# Recognition of an Aquificaceae cytochrome c by a helical minibinder

Target, cytochrome c from Aquificaceae: MRFLLVMLLSSISLFAQENLTMKQVMQLVNQSAVKVLEGFLLNNDRMVIEGAREIAEHPKPAGGPLRYIEPSKREEFVKLVRGFEEQVHGGSQRIIELMKEGKREEAFKEYFRVLQGCTACHRIFRDGR

Starting binder, 63 residues: SEYRRMKREFVRDMAEARHERRRRAALAAGDLAGLFAPNEPTPEELAQQRELFAFYLRYMMGQ

Computed backbone of the complex, before any changes:
């Protein structure tokens, strides 16, 4: 019964990923980033790891992210997006590894670097609309 | 296939970017002929687009 519910929820998430807008993707990632912060503040390792995994495995918006970027910035976006995603995705994976090693302070510093990747991308491509 | 769909969408999005760039340049220069020119990529632009698509594909598939 539990296994079937988990499999069903995973299937629903996959369908939602294919239909998500950029705004909806960012809302999901934001919720996961808040979960990580709450996990640190509550000293709840499971919560930190779950939130970090959700960030690392975040969906792409329907049709890809490029159509949501102002046309004049698309070439720059393509050149930079992998670096921002590696900082966010790779940083989130490092949080998981550090938490499993009991290195909570190092994991929290990495969380800050993940947030820096988020805000750097937003500053260039969202706030300069 | 998924690859072909992503390539078509990328080409379309980059063509829109090229068109907007050329439109802005033509307006700034007062170049009426440039405003109505076909939106064909130059060989250099096409080579750059291929390079950019390789980066984009790695991002979309490999994260």
């Amino acid at each position: 019964m539990r296994f079937l519910l988990v499999m069903l929820l995973s299937s629903i998430s996959l369908f939602a990923q294919e239909n998500l807008t950029m705004k909806q993707v960012m809302q999901l990632v934001n919720q996961s980033a808040v979960k990580v912060l709450e996990g640190f503040l509550l000293n709840n390792d499971r919560m930190v790891i779950e939130g970090a995994r959700e960030i690392a495995e975040h969906p792409k918006p329907a049709g890809g992210p490029l159509r949501y970027i102002e046309p004049s910035k698309r070439e720059e976006f393509v050149k930079l997006v992998r670096g921002f995603e590696e900082q966010v995705h790779g940083g989130s994976q490092r949080i998981i590894e550090l938490m499993k090693e009991g290195k909570r302070e190092e994991a929290f510093k990495e969380y800050f670097r993940v947030l820096q990747g988020c805000t750097a991308c937003h500053r260039i491509f969202r706030d300069g609309r | 296939s998924e690859y072909r769909r992503m390539k078509r969408e990328f080409v379309r999005d980059m063509a829109e970017a090229r068109h907007e760039r050329r439109r802005r340049a033509a307006l700034a220069a007062g170049d009426l002929a440039g405003l109505f020119a076909p939106n064909e990529p130059t060989p250099e632009e096409l080579a750059q687009q291929r390079e950019l698509f390789a980066f984009y594909l790695r991002y979309m598939m490999g994260q």

The site runs from the target's Lys60 to Glu85. It combines nonpolar side chains (Pro65, Leu66, Pro71, Val78, Val81) with charged ones, among them Arg67, Arg74, Glu75 and Arg82. The binder meets it with helices 1 and 3. All structures here are computed, so every effect on binding is a prediction, not a measurement. Each round mutates the current lead, the best binder so far.

## The contact helices and their scaffold

Round 1 applies E9S/D13E/Y56V to the starting design. Glu9 grazes the target's Gly63 and Arg67, Asp13 meets its Leu66, Arg67 and Arg74, and Tyr56 lies against its Pro65, Leu66 and Val78. In a word, the prediction is worse, and by a wide margin. The variant has no reliable pose. Valine may be too short to cover the nonpolar patch, but the mutations cannot be judged separately.

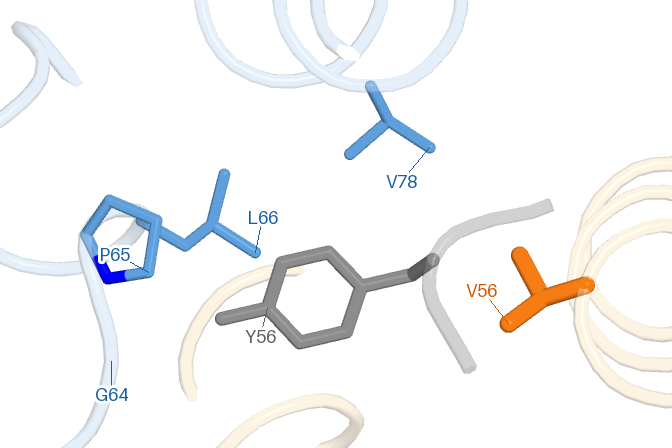
Y56V, overlaid on the earlier pose near the target's Pro65, Leu66 and Val78, with the old side chain gray, the new one orange and target residues blue. Each close-up shows one of several predicted models, with close polar atoms joined by dashes; a bond that most other predictions lack is treated as absent in the text.

Round 2 makes F55L in helix 3, where Phe55 only brushes the target's Val78 and Arg82. This is predicted to improve binding greatly, and the variant becomes the current lead. Leucine touches the same residues just as lightly, while the binder's Arg58 settles against the target's Arg82 and its Phe10 leaves the target's Val78. These shifts hardly explain the gain; the smaller side chain may let the helix seat better.

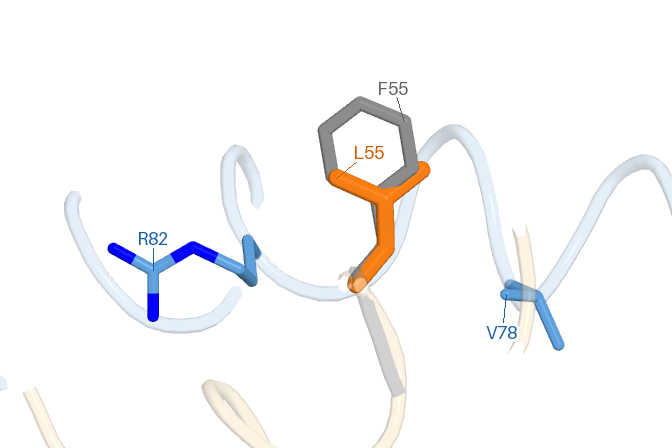
F55L beside the target's Val78 and Arg82.

Round 3 tests F36Q in helix 2, where Phe36 has no lasting contact with the target. The change seems to hurt predicted binding badly. Glutamine makes no steady contact either, so the cause is presumably indirect: the aromatic ring may help pack the binder's own helices.

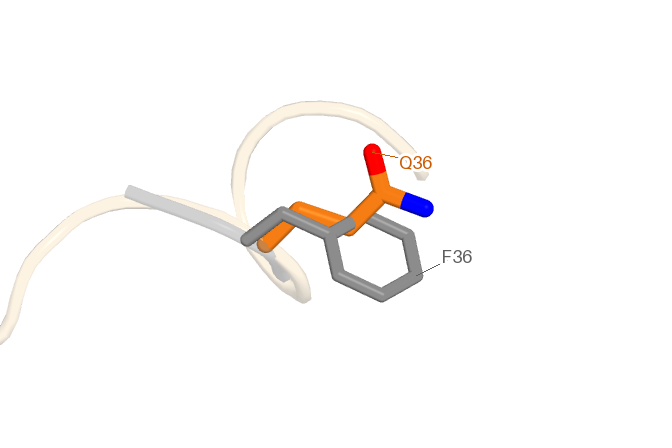
F36Q, with no target residue near enough to draw.

## Helix 3 and its neighbors

Round 4 combines E20V/L52F/L55M. Glu20 rests on the target's Pro71, Leu52 sits against its Glu75, Val78 and Lys79, and Leu55 lies at the margin. This binder is predicted to fall far short of the current lead. No dependable pose emerges. A ring at position 52 could crowd a spot that fits leucine, though either other mutation could be responsible.

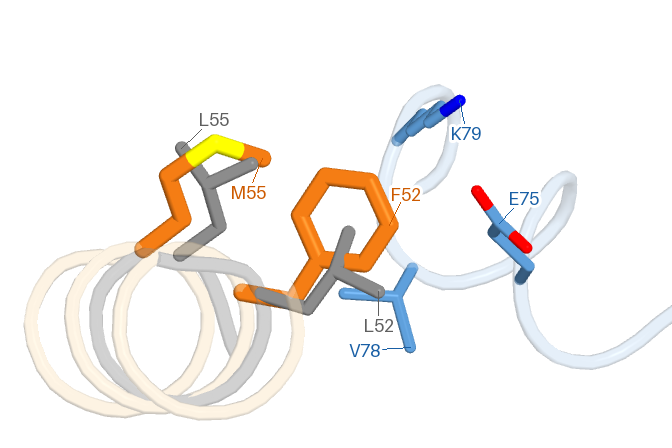
L52F/L55M, overlaid on the earlier pose near the target's Glu75, Val78 and Lys79.

Round 5 makes Y59S. Tyr59 spreads across the target's Lys60, Pro65, Val81, Arg82 and Glu85. Were the binder to take on this mutation, the expected result would be a loss of binding. Serine only skims Val81, Arg82 and Glu85, and the binder's Arg58 comes away from Arg82. Helix 1 gains contacts, but these apparently cannot replace the broad surface that the ring covers.

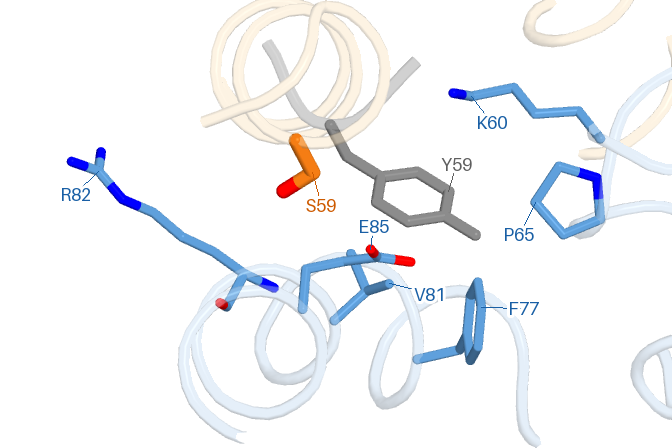
Y59S among the target's Lys60, Pro65, Val81, Arg82 and Glu85.

Round 6 introduces M6I/Q48N/A54E. Gln48 lightly touches the target's Glu75 and Lys79, while Met6 and Ala54 make no steady contact. Incorporating the set is predicted to boost affinity, and it is carried into the current lead. Asn48 hydrogen-bonds to the target's Glu75, and the binder's Asp13 gains a hydrogen bond to the backbone of the target's Arg67. The shorter amide may be better placed to donate to the carboxylate, but Ile6 and Glu54, though off the interface, could contribute through the fold.

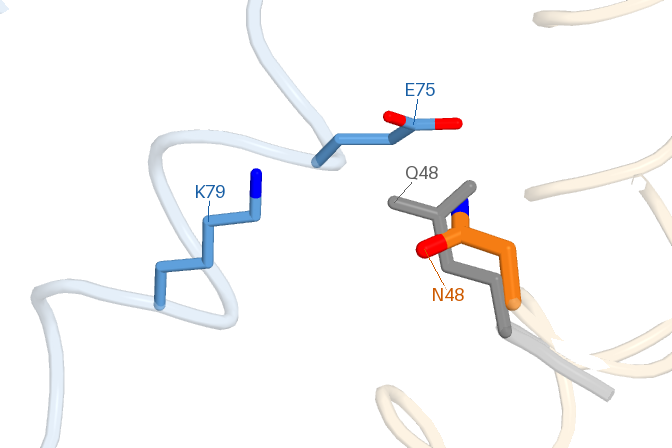
Q48N beside the target's Glu75 and Lys79.

Round 7 tries Y56F/Y59F/M60E. The binder's tyrosines cover the target surface from Pro65 to Glu85, and its Met60 lies against the target's Lys60 and Pro65. The computed verdict, in a word, is worse. Both phenylalanines keep their predecessors' partners, while Glu60 forms a salt bridge with the target's Lys60 but leaves Pro65. An exposed ion pair may be a poor trade for nonpolar packing, or the missing hydroxyls may matter.

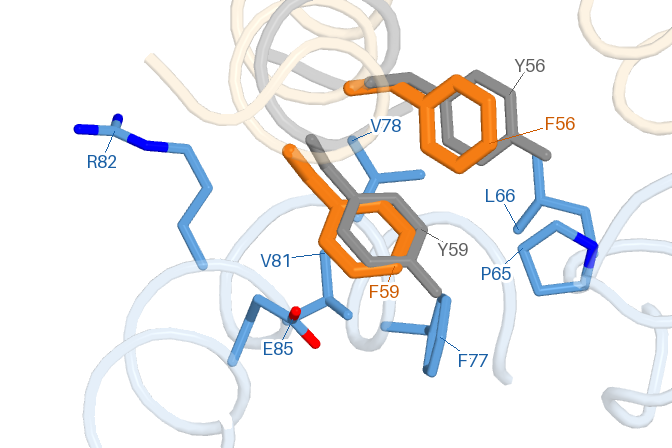
Y56F/Y59F against the target's Pro65, Leu66, Val78, Val81, Arg82 and Glu85.

Round 8 brings E9S/L52Y/Q63N. Glu9 rests on the target's Gly63, Leu52 on its Glu75, Val78 and Lys79, and the binder's Gln63 hydrogen-bonds to the target's Glu85. The combination is expected to impair binding severely. Ser9 bonds to the Gly63 backbone, but Tyr52 loses Glu75 and Asn63 holds no partner. The binder's Asn48 also loses Glu75, and its Tyr56 loses Val78, despite new contacts along helix 1. A bulky ring at position 52 may displace helix 3, which would fit round 4, although neither round isolates it.

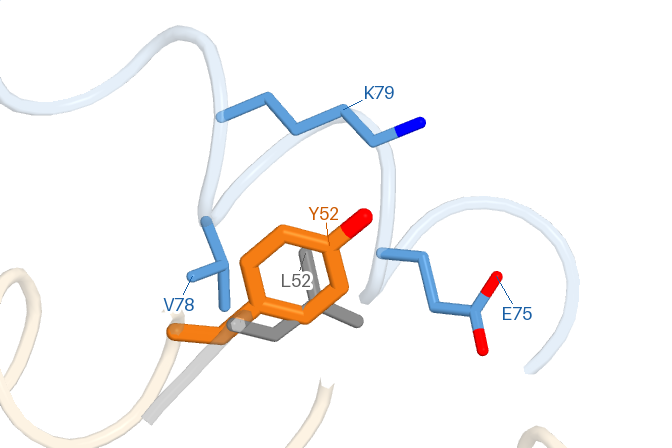
L52Y beside the target's Glu75, Val78 and Lys79.

## The charged rim and the Pro65 patch

Round 9 makes M14R/E16Q/Q63E. Met14 leans on the target's Glu75, Glu16 forms a salt bridge with its Arg74, and Gln63 bonds to its Glu85. These changes seem to hurt predicted binding greatly, and no consistent pose remains. Neutralizing Glu16 removes an ion pair, and Glu63 would face another acid; either could contribute, as could the arginine.

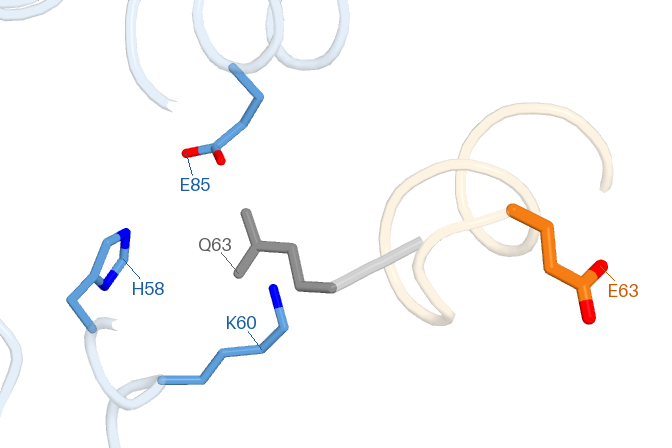
Q63E, overlaid on the earlier pose near the target's His58, Lys60 and Glu85.

Round 10 tests M60L alone. The binder's Met60 touches the target's Lys60 and Pro65. The leucine variant is predicted to underperform the current lead. It keeps Lys60 but loses Pro65, even as other binder residues gain contacts with the target's Leu66 and Arg74. Glutamate here also loses Pro65, suggesting that methionine's long, flexible, nonpolar chain is what suits this spot.

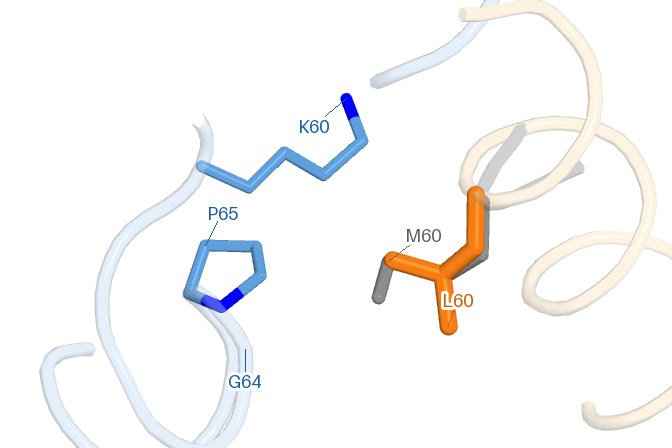
M60L near the target's Lys60, Gly64 and Pro65.

Round 11 applies D13R/E20D/L55A. Asp13 lies against the target's Leu66 and Arg67, hydrogen-bonding to the Arg67 backbone and, through its own backbone, to Arg74. Glu20 touches the target's Pro71, and Leu55 remains peripheral. Were the binder to adopt these mutations, the modeled result would be a large loss of binding. No pose is well defined. An arginine between the target's Arg67 and Arg74 would plausibly be repelled, though the shortened side chains may also cost something.

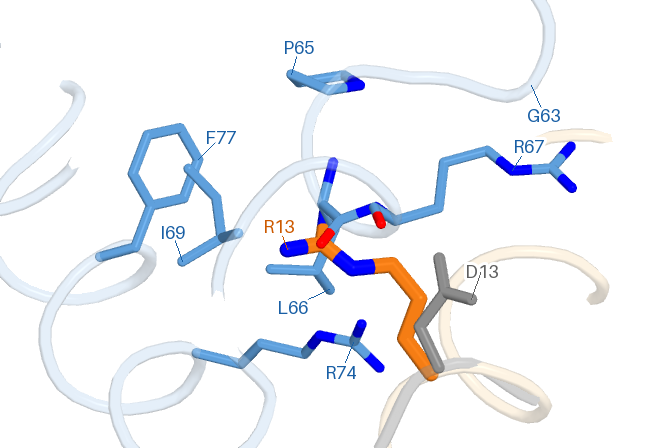
D13R, overlaid on the earlier pose near the target's Leu66, Arg67 and Arg74.

Round 12 combines D13K/E16S/R24K. Asp13 and Glu16 face the target's Arg67 and Arg74, while Arg24 just reaches its Glu70 and Ser72. Incorporating the set is expected to reduce affinity sharply. The placement is again uncertain. Removing both acids and adding a lysine probably spoils the charge match with the arginines.

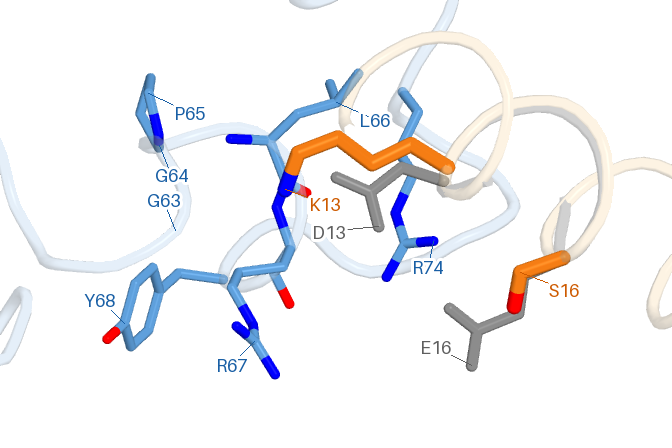
D13K/E16S, overlaid on the earlier pose near the target's Leu66, Arg67 and Arg74.

Round 13 makes Q49E in helix 3, where Gln49 has no persistent target contact. The prediction, in a word, is neutral, and the current lead stays. Glutamate also stays clear of the target, so its charge probably faces solvent.

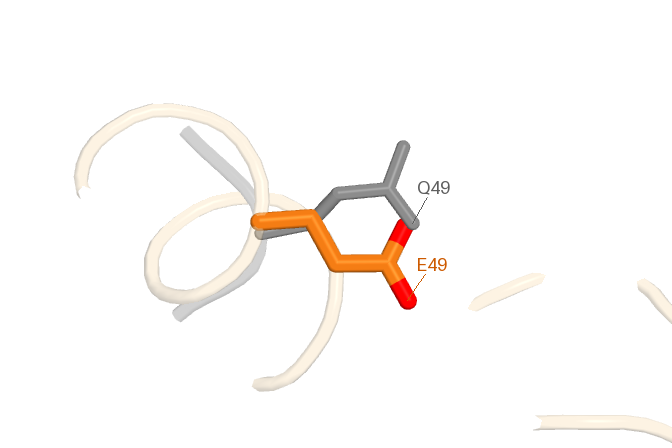
Q49E, with no target residue within drawing range.

## Around Arg67, Arg74 and Arg82

Round 14 introduces E9T/M14Q/E16D. The original residues meet the target's Gly63, Glu75 and Arg74, respectively. Together the mutations are predicted to weaken binding a great deal. The variant lacks a trustworthy pose. Aspartate keeps the charge at position 16 but may not reach Arg74, and glutamine makes position 14 more polar; no single cause can be assigned.

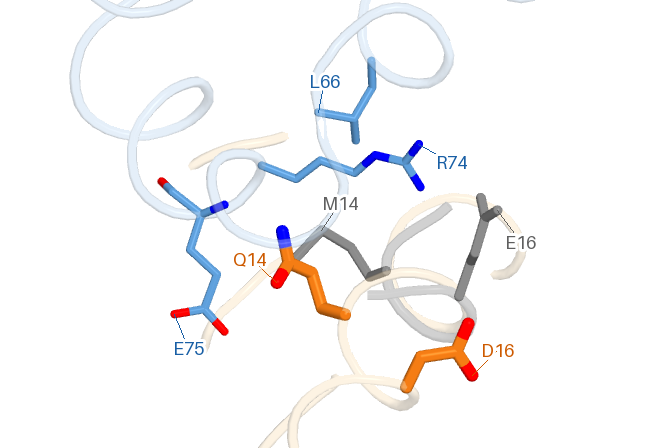
M14Q/E16D, overlaid on the earlier pose near the target's Leu66, Arg74 and Glu75.

Round 15 tries N48S/L55E/Y59M. Asn48 bonds to the target's Glu75, Leu55 skirts its Val78, Lys79 and Arg82, and Tyr59 covers its Pro65, Val81, Arg82 and Glu85. The set seems to hurt computed binding. Ser48 loses the hydrogen bond, while Glu55 gains a salt bridge with Arg82. Met59 gives up Arg82, keeps the other partners and adds a backbone hydrogen bond to the target's Lys60. The new polar contacts apparently do not offset what is lost.

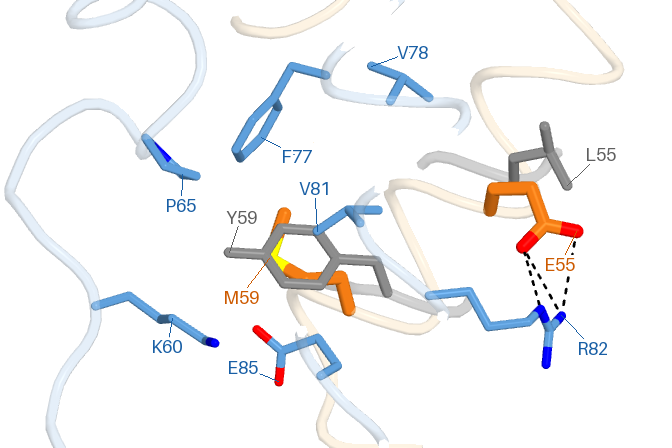
L55E/Y59M near the target's Lys60, Pro65, Val81, Arg82 and Glu85.

Round 16 makes D13E/E16Q/Y56R. The two acids engage the target's Arg67 and Arg74 region, and Tyr56 covers its Pro65, Leu66 and Val78. This binder is predicted to trail the current lead by far, and it finds no convincing pose. Placing a charge on the nonpolar patch is likely costly, as is losing the Glu16 salt bridge, but their shares are unknown.

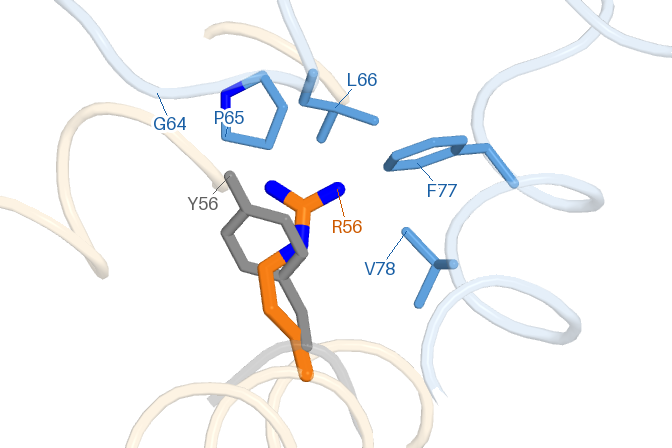
Y56R, overlaid on the earlier pose near the target's Pro65, Leu66 and Val78.

Round 17 combines E9D/D13E/L55E. Glu9 touches the target's Gly63, Asp13 bonds to its Arg67 backbone, and Leu55 sits loosely near its Arg82. Were the binder to take these on, the predicted result would be weaker binding. Asp9 only grazes Gly63, while Glu13 and Glu55 form salt bridges with Arg74 and Arg82, respectively. However, the hydrogen bond to the Arg67 backbone disappears, as does that between the binder's Asn48 and the target's Glu75. Well-placed hydrogen bonds may be worth more here than extra ion pairs.

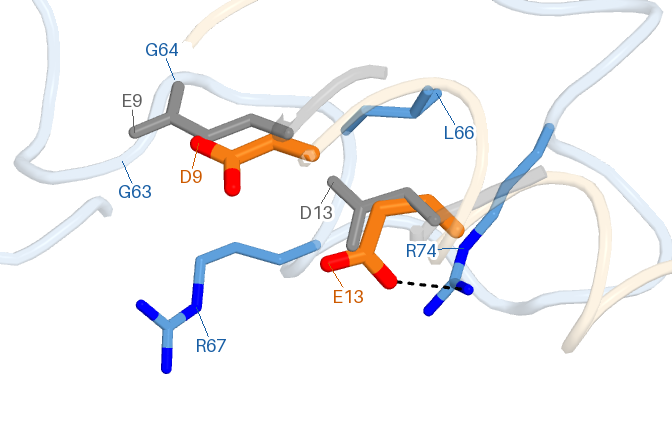
E9D/D13E near the target's Gly63, Leu66, Arg67 and Arg74.

Round 18 tests R58G. The binder's Arg58 lies against the target's Arg82 despite their like charges. Incorporating glycine is expected to leave affinity about the same, so the current lead is kept. Contact with Arg82 nearly vanishes, and lost packing may be balanced by relieved repulsion.

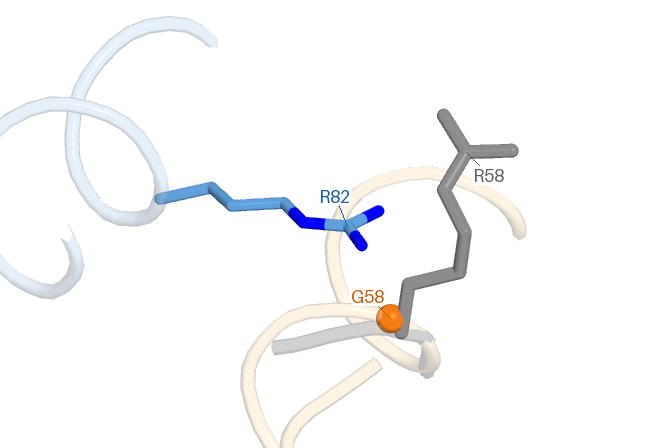
R58G beside the target's Arg82.

Round 19 makes E9D alone, where Glu9 rests on the target's Gly63. In a word, the predicted effect is neutral, and the mutation is not kept. Asp9 forms a salt bridge with the target's Arg67, perhaps too exposed to add much. This suggests that the loss in round 17 owes more to D13E, L55E or the combination.

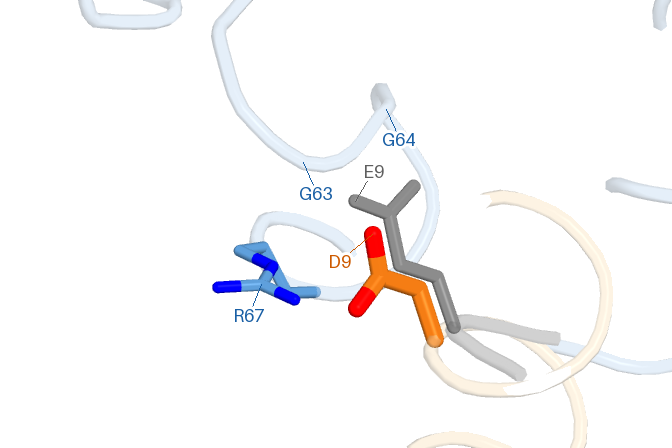
E9D near the target's Gly63, Gly64 and Arg67.

## The whole interface

The best design is the lead from round 6, carrying M6I/Q48N/A54E/F55L. Its interface is modeled with confidence, and it is predicted to bind far better than the starting design.

Best binder: SEYRRIKREFVRDMAEARHERRRRAALAAGDLAGLFAPNEPTPEELANQRELFELYLRYMMGQ

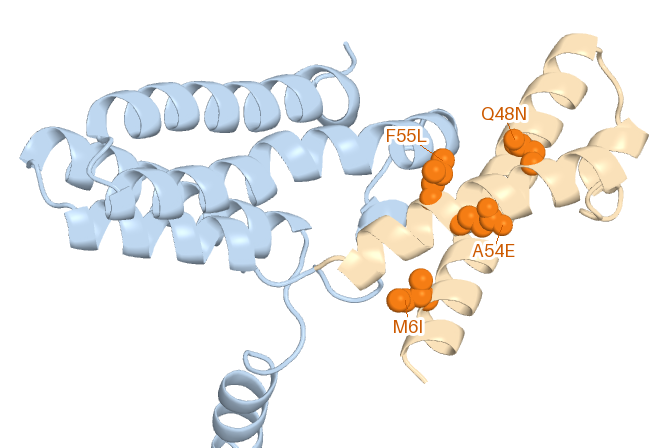
The whole complex, with the target pale blue, the binder pale orange and the side chains that differ from the start as orange spheres.

The predictions favor broad, well-fitted packing from the binder's helix 3: Tyr56 over the target's Pro65, Leu66 and Val78, a large ring at position 59 spanning Pro65 to Glu85, and a flexible methionine at 60 reaching Pro65. Leucine is preferred to phenylalanine at 55, and variants with a ring at 52 fare poorly. Single mutations support the preferences at 55, 59 and 60; those at 52 and 56 rest on combinations.

Around this packing, they favor the binder's Asp13 and Glu16 facing the target's Arg67 and Arg74, with Met14 and Asn48 at the target's Glu75, again on evidence from combinations. Binder positions 9, 49 and 58 tolerate the single changes tried. The models argue against positive charge at position 13, against trading packing or hydrogen bonds for exposed salt bridges, and against a polar replacement for Phe36, which appears to matter without touching the target.